The starting design is a 65-residue minibinder, with three strands and a helix, set against peptide deformylase from Bacillales.

Target sequence: MCVIYLVDEHGIEHEYFFINPKIIRESVHKIYLPQGEGCLSVDRPIYGIVPRNERITVKYKNLYGEEKILKLKGHASIVAQHEIDHLNGVMFFEHIDKVSPLSPPNNATSIY

Starting design: LRLTVMGTFERVGDRYRLVRITWLLDRPDARLIQYEPPGGVYVSSRRAAARFVRRVARRIRRAAQ

This is the structural model for those sequences.
Amino acid sequence: MCVIYLVDEHGIEHEYFFINPKIIRESVHKIYLPQGEGCLSVDRPIYGIVPRNERITVKYKNLYGEEKILKLKGHASIVAQHEIDHLNGVMFFEHIDKVSPLSPPNNATSIY
Amino acid sequence: LRLTVMGTFERVGDRYRLVRITWLLDRPDARLIQYEPPGGVYVSSRRAAARFVRRVARRIRRAAQ
């Protein structure tokens, strides 16, 4: 299970419980962090563009067993995709283009 | 300052173990940071897991100021 804590652009705090989260919808447009993604348990950083869907819809169960849907975008979408991939045994570097790791796809823009 | 913190826990008996905590500050030089604690970090309930993540988020926000 996952706990997500968000502080939005207005400074408002949001908290969600993700039990068995699944991405059920993904935007065509992708974004990426220019500084990349990483894991502190890796001995050295792995560099490359990690394209993520700009907007996702997540289906999950809350604390009460109720099925819920949450739409995420931007930074929250990136974090959620990173973690849901982990739940599915997928690491961030699996998304990096093996031929041109520093070249973003045509449908991806830097979030900055 | 926008912030996303996501904590992943697994059930171990009657407790929950923190497997991973991941966060991203909304600023141009940000990297996605992920930490997998090597020692056991355990909480007693799902609500305690939420409180733990909130405390981490509060600490990150203070450090970013």

The binder's first strand pairs with the target's first strand through backbone hydrogen bonds to M1, V3, Y5 and V7. Side chains from the binder's strands reach a helical stretch of the target that includes H75, V79, H82, E83 and H86, while the binder's helix lies over the target's V3, Y5, E15 and F17. Every structure and binding effect described here is predicted by computation, and none is measured. Each design is compared with the baseline, the best design so far, and the positions changed are always the binder's.

The first design changes R to G at position 2 and T to S at position 8, and it comes out about level in the prediction. Glycine gives up the arginine's contact with the target's D8 and E9. Serine no longer touches the target's C2 but keeps the hydroxyl that bonds to its E83. The lost contacts appear to matter little, or are offset by new backbone bonds from the binder's L32. The starting design remains the baseline.

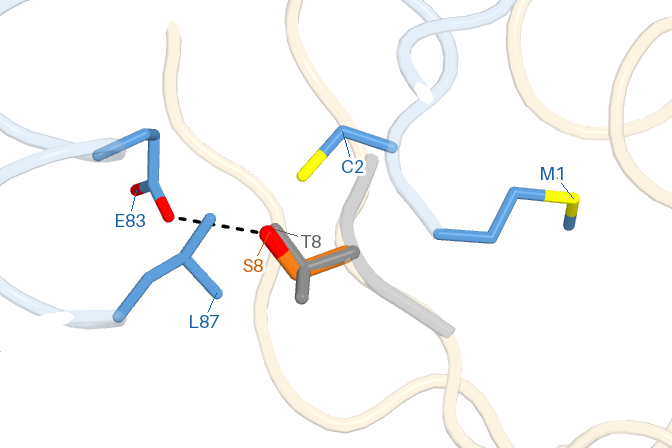
T to S at position 8 near the target's M1, C2 and E83, with the old side chain gray, the new one orange and target residues blue. The close-ups each come from a single predicted structure, whose polar contacts are dashed; the text follows the consensus of the predictions, so the two can differ.

Changing L to F at position 24 and R to Y at position 54 also leaves predicted binding much the same. The phenylalanine stays against the target's L33 and H75 but exchanges its V79 for Y112. On the helix, tyrosine still meets the target's Y5 but, being uncharged, cannot keep the salt bridge to its E15. Neither change is kept.

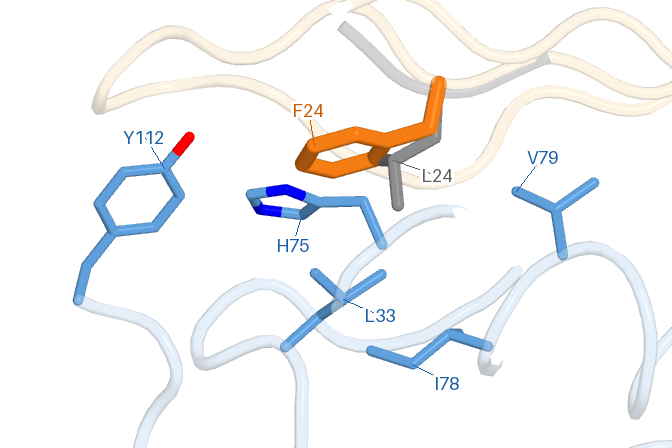
L to F at position 24, with the target's L33, H75, V79 and Y112.

With P to A at position 28 and R to S at position 46, the calculation shows no real preference. Alanine touches the target's Y112 as proline did. The short serine retains the target's M1 and L63 while losing F17, so a long side chain seems dispensable at this point on the helix. The baseline stands.

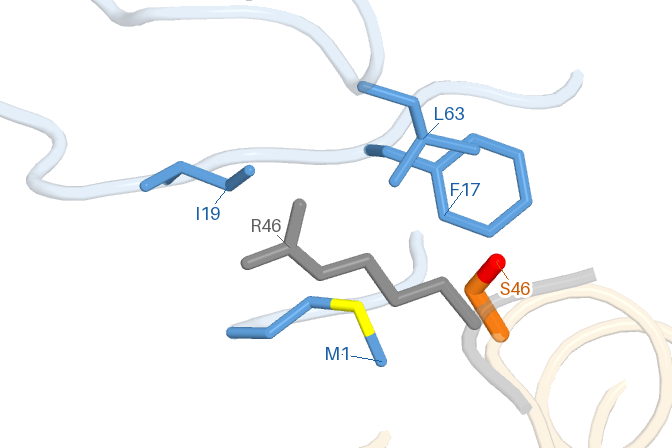
R to S at position 46, with the target's M1, F17 and L63.

The next design changes M to Y at position 6 and is predicted to bind more weakly. Methionine extends from the binder's first strand to the target's C2, I4, V79 and E83, spanning strand and helix. Tyrosine loses C2 and gains A80, keeping the rest. A flexible, unbranched chain probably fits this space better than a rigid ring with a polar tip, and methionine is retained.

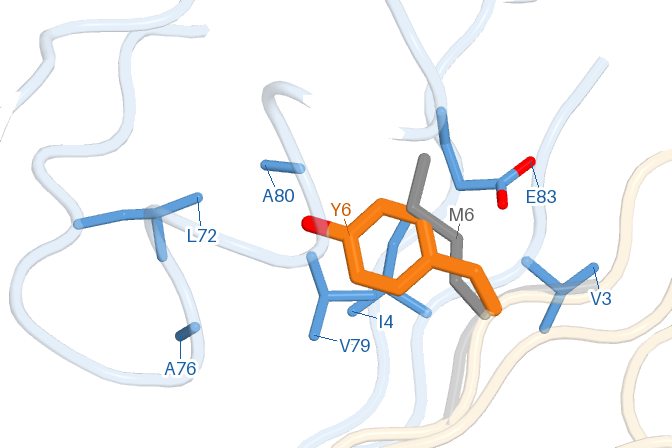
M to Y at position 6, with the target's I4, V79, A80 and E83.

Together, L to M at position 3 and R to Q at position 31 are expected neither to help nor to hurt. Methionine preserves both the backbone bond and the side-chain contact with the target's V7, and glutamine rests against the target's Q35 as arginine did. These look like equivalent substitutions, and they are not carried forward.

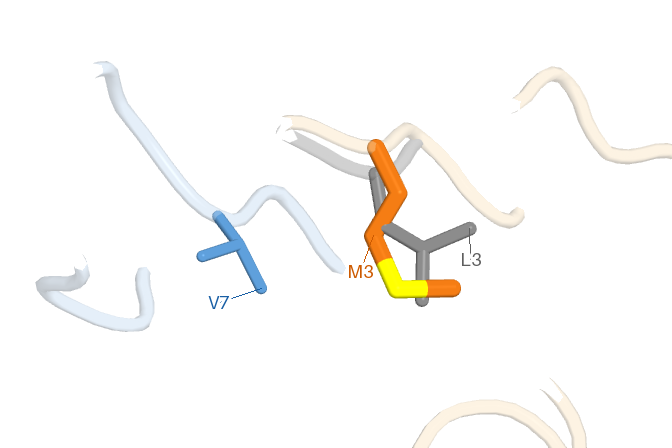
L to M at position 3, beside the target's V7.

F to Y at position 9 makes no appreciable difference to the prediction. At this end of the paired strand, either ring lies against the target's M1 and the backbone bond holds. Tyrosine also reaches the target's V3, but the added contact brings no evident advantage, so phenylalanine stays.

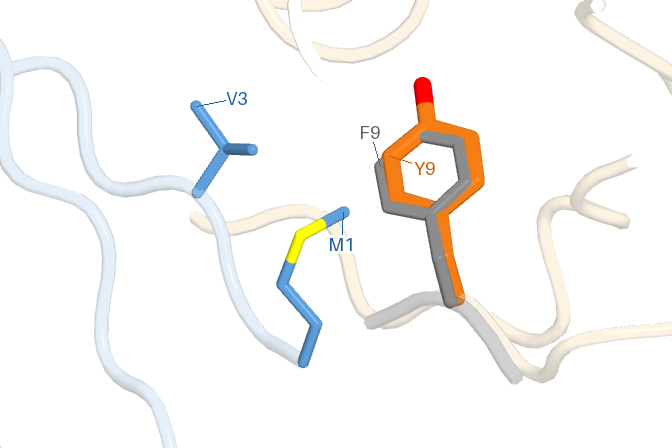
F to Y at position 9, with the target's M1 and V3.

A design with E to R at position 36 and A to S at position 50 is about even with the baseline in the calculation. Arginine makes firmer contact with the target's S41 than the loop glutamate did. Serine only grazes the target's V3, E15 and F17, where alanine sat against F17. Exchanging one small residue for another leaves that surface lightly engaged, and both changes are dropped.

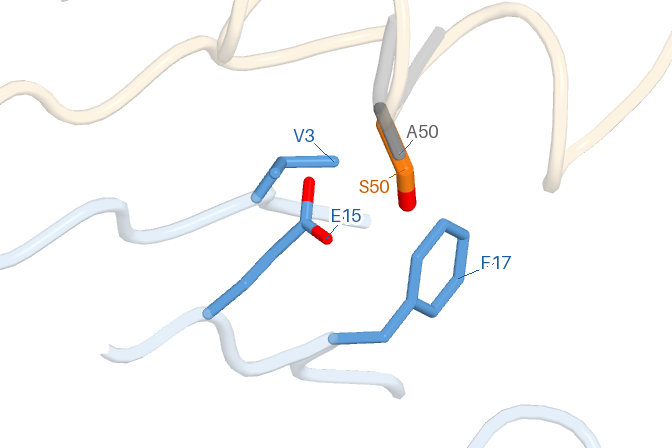
A to S at position 50, with the target's V3, E15 and F17.

When D to Y at position 26 is combined with R to I at position 31, predicted binding holds steady. Tyrosine gives up the aspartate's hydrogen bonds to the target's H75 and Y112, lying instead against its H75 and I111. Isoleucine spreads from the target's Q35 to its G36 and E37. The binder's loop may be trading polar contacts for packing of similar value. The baseline is unchanged.

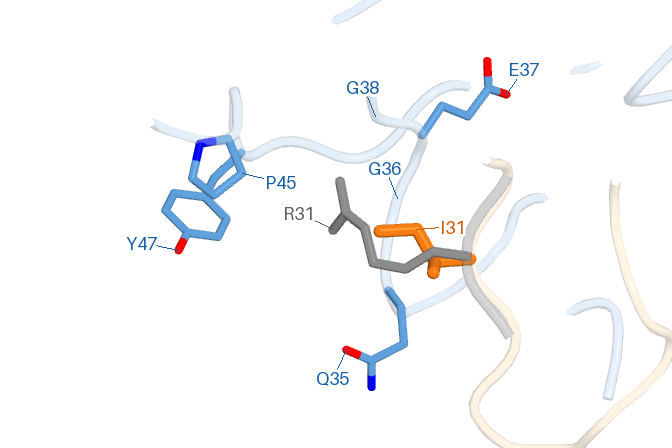
R to I at position 31, with the target's Q35, G36 and E37.

The following design changes T to S at position 8 and Q to H at position 34, and it finishes neither ahead nor behind in the prediction. Serine again keeps the bond to the target's E83. Histidine, on the third strand, preserves the glutamine's hydrogen bonds to the target's H82 and H86, loses the one to E83 and adds bonds to the backbone of G38. Either polar side chain seems able to serve here, and the originals remain.

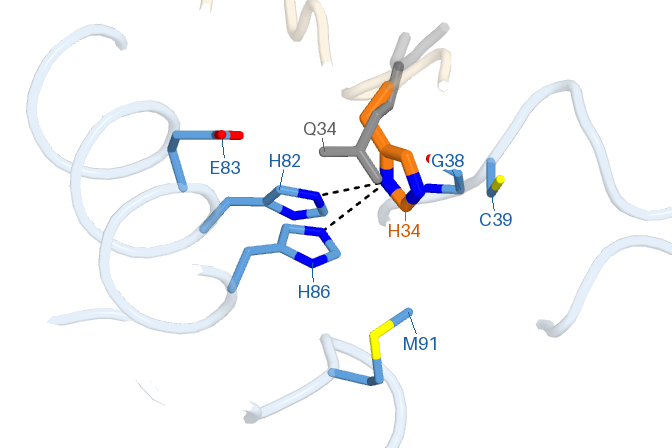
Q to H at position 34, with the target's G38, H82, E83 and H86.

R to E at position 27 and L to V at position 32 are, as a pair, neutral in the calculation. Position 27 loses its backbone bond to the target's Y112. The shorter valine keeps the target's E37 and H82, no longer reaches V79, and forms a backbone bond with G38. Gains and losses may cancel, and the pair is set aside.

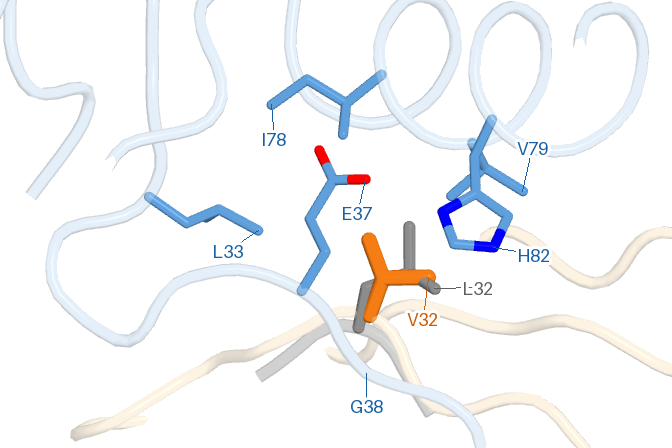
L to V at position 32, with the target's E37, G38, V79 and H82.

A design carrying T to R at position 22 and D to Y at position 29 is predicted to bind far more weakly. Threonine, on the second strand, touches and hydrogen-bonds to the target's E83. Arginine forms a salt bridge there and a hydrogen bond to the target's H86, while the tyrosine settles against its Q35. These new contacts do not explain the result. Elsewhere, the binder's T4 loses the target's A76, P28 loses Y112, and Q34 loses its bond to H82. The bulky arginine may be displacing its neighbors, although the tyrosine could share the blame. Both changes are discarded.

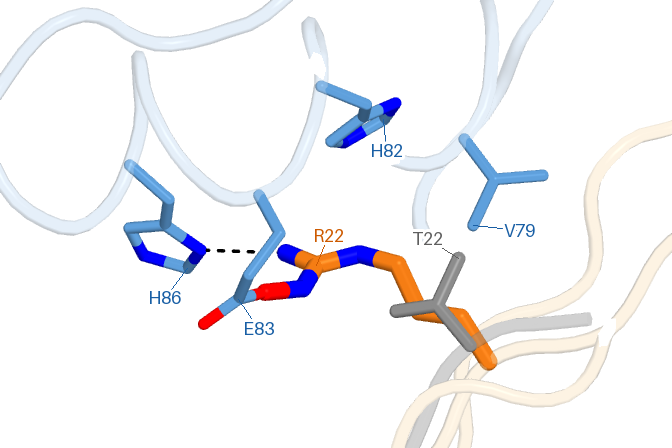
T to R at position 22, with the target's H82, E83 and H86.

R to K at position 47 leaves the prediction essentially where it was. The arginine only brushes the target's Y64, and lysine, with the same charge, makes no lasting contact. This helix position seems peripheral, and the baseline keeps its arginine.

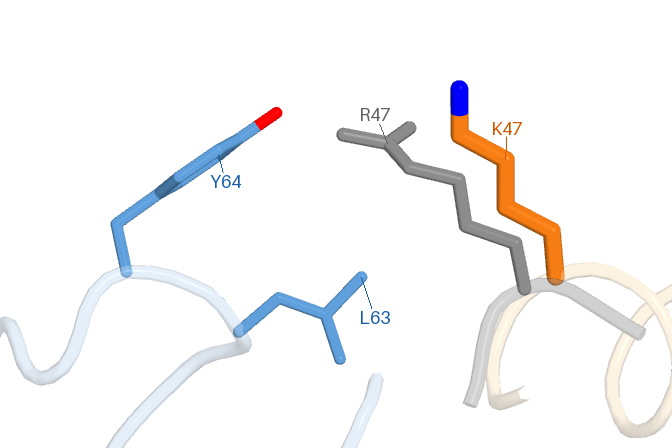
R to K at position 47, near the target's L63 and Y64.

With A to M at position 50, the design is predicted to bind more tightly. Alanine reaches only the target's F17, whereas methionine extends across its V3, E15, F17 and L63. The binder's R47 and R54 also gain contact with the target's L63 and E15, respectively. The long nonpolar chain probably fills a largely hydrophobic space that alanine and serine both leave open. This design becomes the baseline.

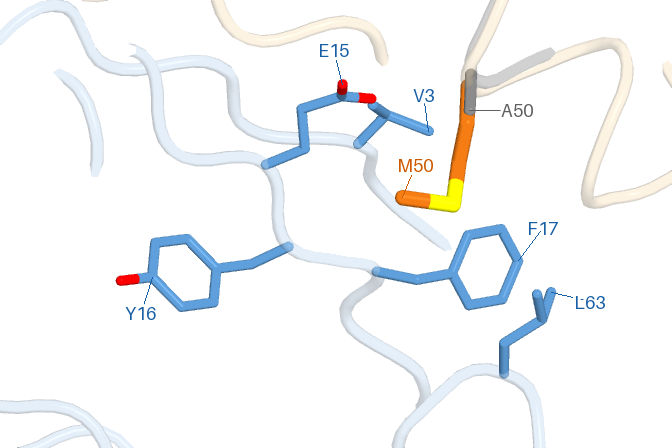
A to M at position 50, with the target's V3, E15, F17 and L63.

R to K at position 46 has no clear effect on predicted binding. Lysine lies along the target's M1, F17 and L63 just as arginine does. Together with the earlier serine design, this suggests that the guanidinium group contributes little here. The change is not adopted.

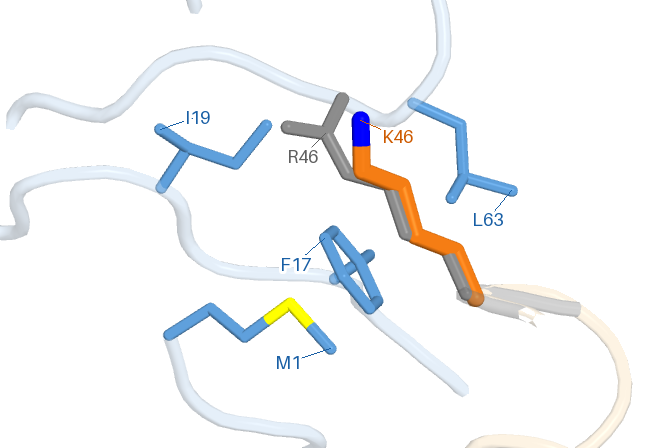
R to K at position 46, with the target's M1, F17 and L63.

The combination of T to V at position 4 and G to A at position 7 comes out ahead in the prediction. In the current baseline, threonine sits among the target's I4, L6, A76 and V79, all nonpolar. Valine has nearly the same shape, with a methyl in place of the hydroxyl, and contacts the target's L6, H75, A76 and V79. Alanine keeps the glycine's backbone bond to the target's V3. Valine may suit the nonpolar surroundings and alanine may stiffen the strand, but their contributions cannot be separated. Both join M50 in the baseline.

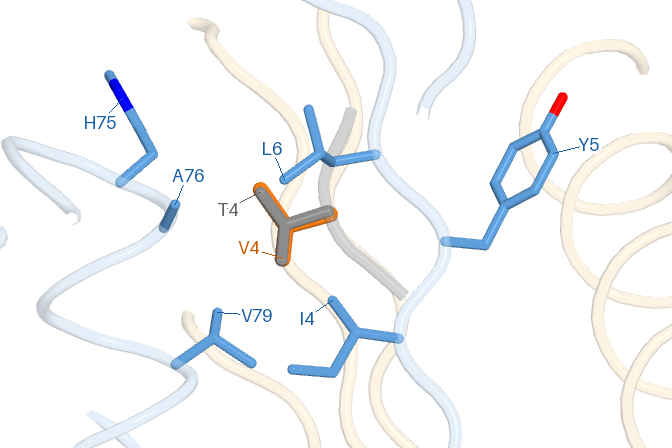
T to V at position 4, with the target's I4, L6, A76 and V79.

L to F at position 3, paired with R to S at position 27, is disfavored by the calculation. Phenylalanine adds side-chain contact with the target's Y5 and V7, and the backbone bonds from both positions, to the target's V7 and Y112, survive. Elsewhere the binder's T22 loses the target's H82 and its E36 loses a bond to S41, but other contacts are gained. The contacts offer no clear explanation, and neither change is kept.

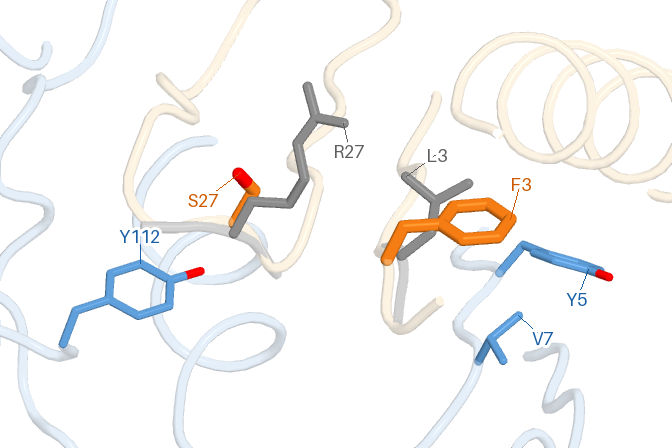
L to F at position 3 and R to S at position 27, with the target's Y5, V7 and Y112.

Changing L to I at position 24 and A to P at position 30 is expected to help binding. Isoleucine meets the same target residues as leucine: L33, H75, I78 and V79. Proline rests against the target's H75 and Y112, whereas alanine only skimmed its L33 and Q35. The binder's D29 gains a hydrogen bond to the target's Q35, while T8 and D26 lose theirs to the target's E83 and H75. Isoleucine tends to favor a strand and proline restricts a loop, so either could be steadying the interface. Both are carried into the baseline.

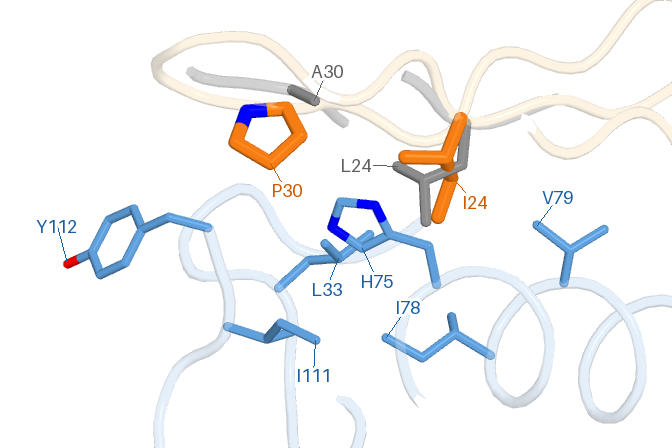
L to I at position 24 and A to P at position 30, with the target's L33, H75, V79 and Y112.

R to K at position 58 is predicted to bind about as well as the baseline. Lysine loses the arginine's salt bridge to the target's E13 and finds no stable partner. That bridge seems to add little, perhaps because the binder's R61 also pairs with E13 in the baseline. The arginine is kept.

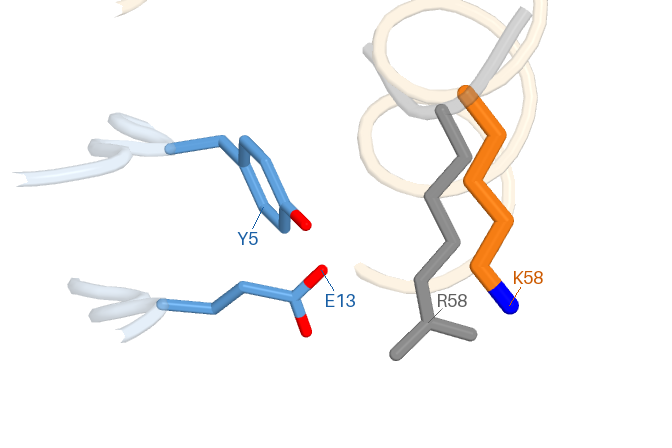
R to K at position 58, near the target's Y5 and E13.

The best design overall therefore carries V4, A7, I24, P30 and M50. It is predicted to bind far more tightly than the starting design, and its interface is modelled with confidence.

Final design: LRLVVMATFERVGDRYRLVRITWILDRPDPRLIQYEPPGGVYVSSRRAAMRFVRRVARRIRRAAQ

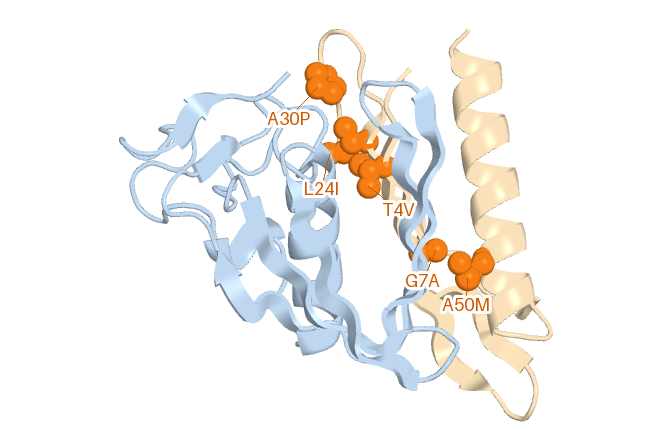
The whole final complex, with the target pale blue, the binder pale orange and the side chains that differ from the start as orange spheres.

For this target, the predictions favor a paired strand supported by well-fitted nonpolar side chains. Binder positions 3, 5, 7 and 9 supply the backbone bonds. Methionine at position 6 lies between the target's strand and helix, and methionine at position 50 covers the patch around the target's V3, F17 and L63, the only gain traced to a single change. Valine at 4 with alanine at 7 is favored as a pair, as is isoleucine at 24 with proline at 30, placing compact nonpolar groups around the target's H75, V79 and Y112. The target's H82, E83 and H86 are met by polar side chains: arginine at binder position 20, threonine at 22, and glutamine or histidine at 34. Binder positions 46, 47 and 58 tolerate lysine in place of arginine. The calculations argue against tyrosine at 6, phenylalanine at 3 with serine at 27, and especially arginine at 22 with tyrosine at 29. Added bulk is favored where there appears to be room for it, and an extra contact or salt bridge does not by itself mean tighter predicted binding.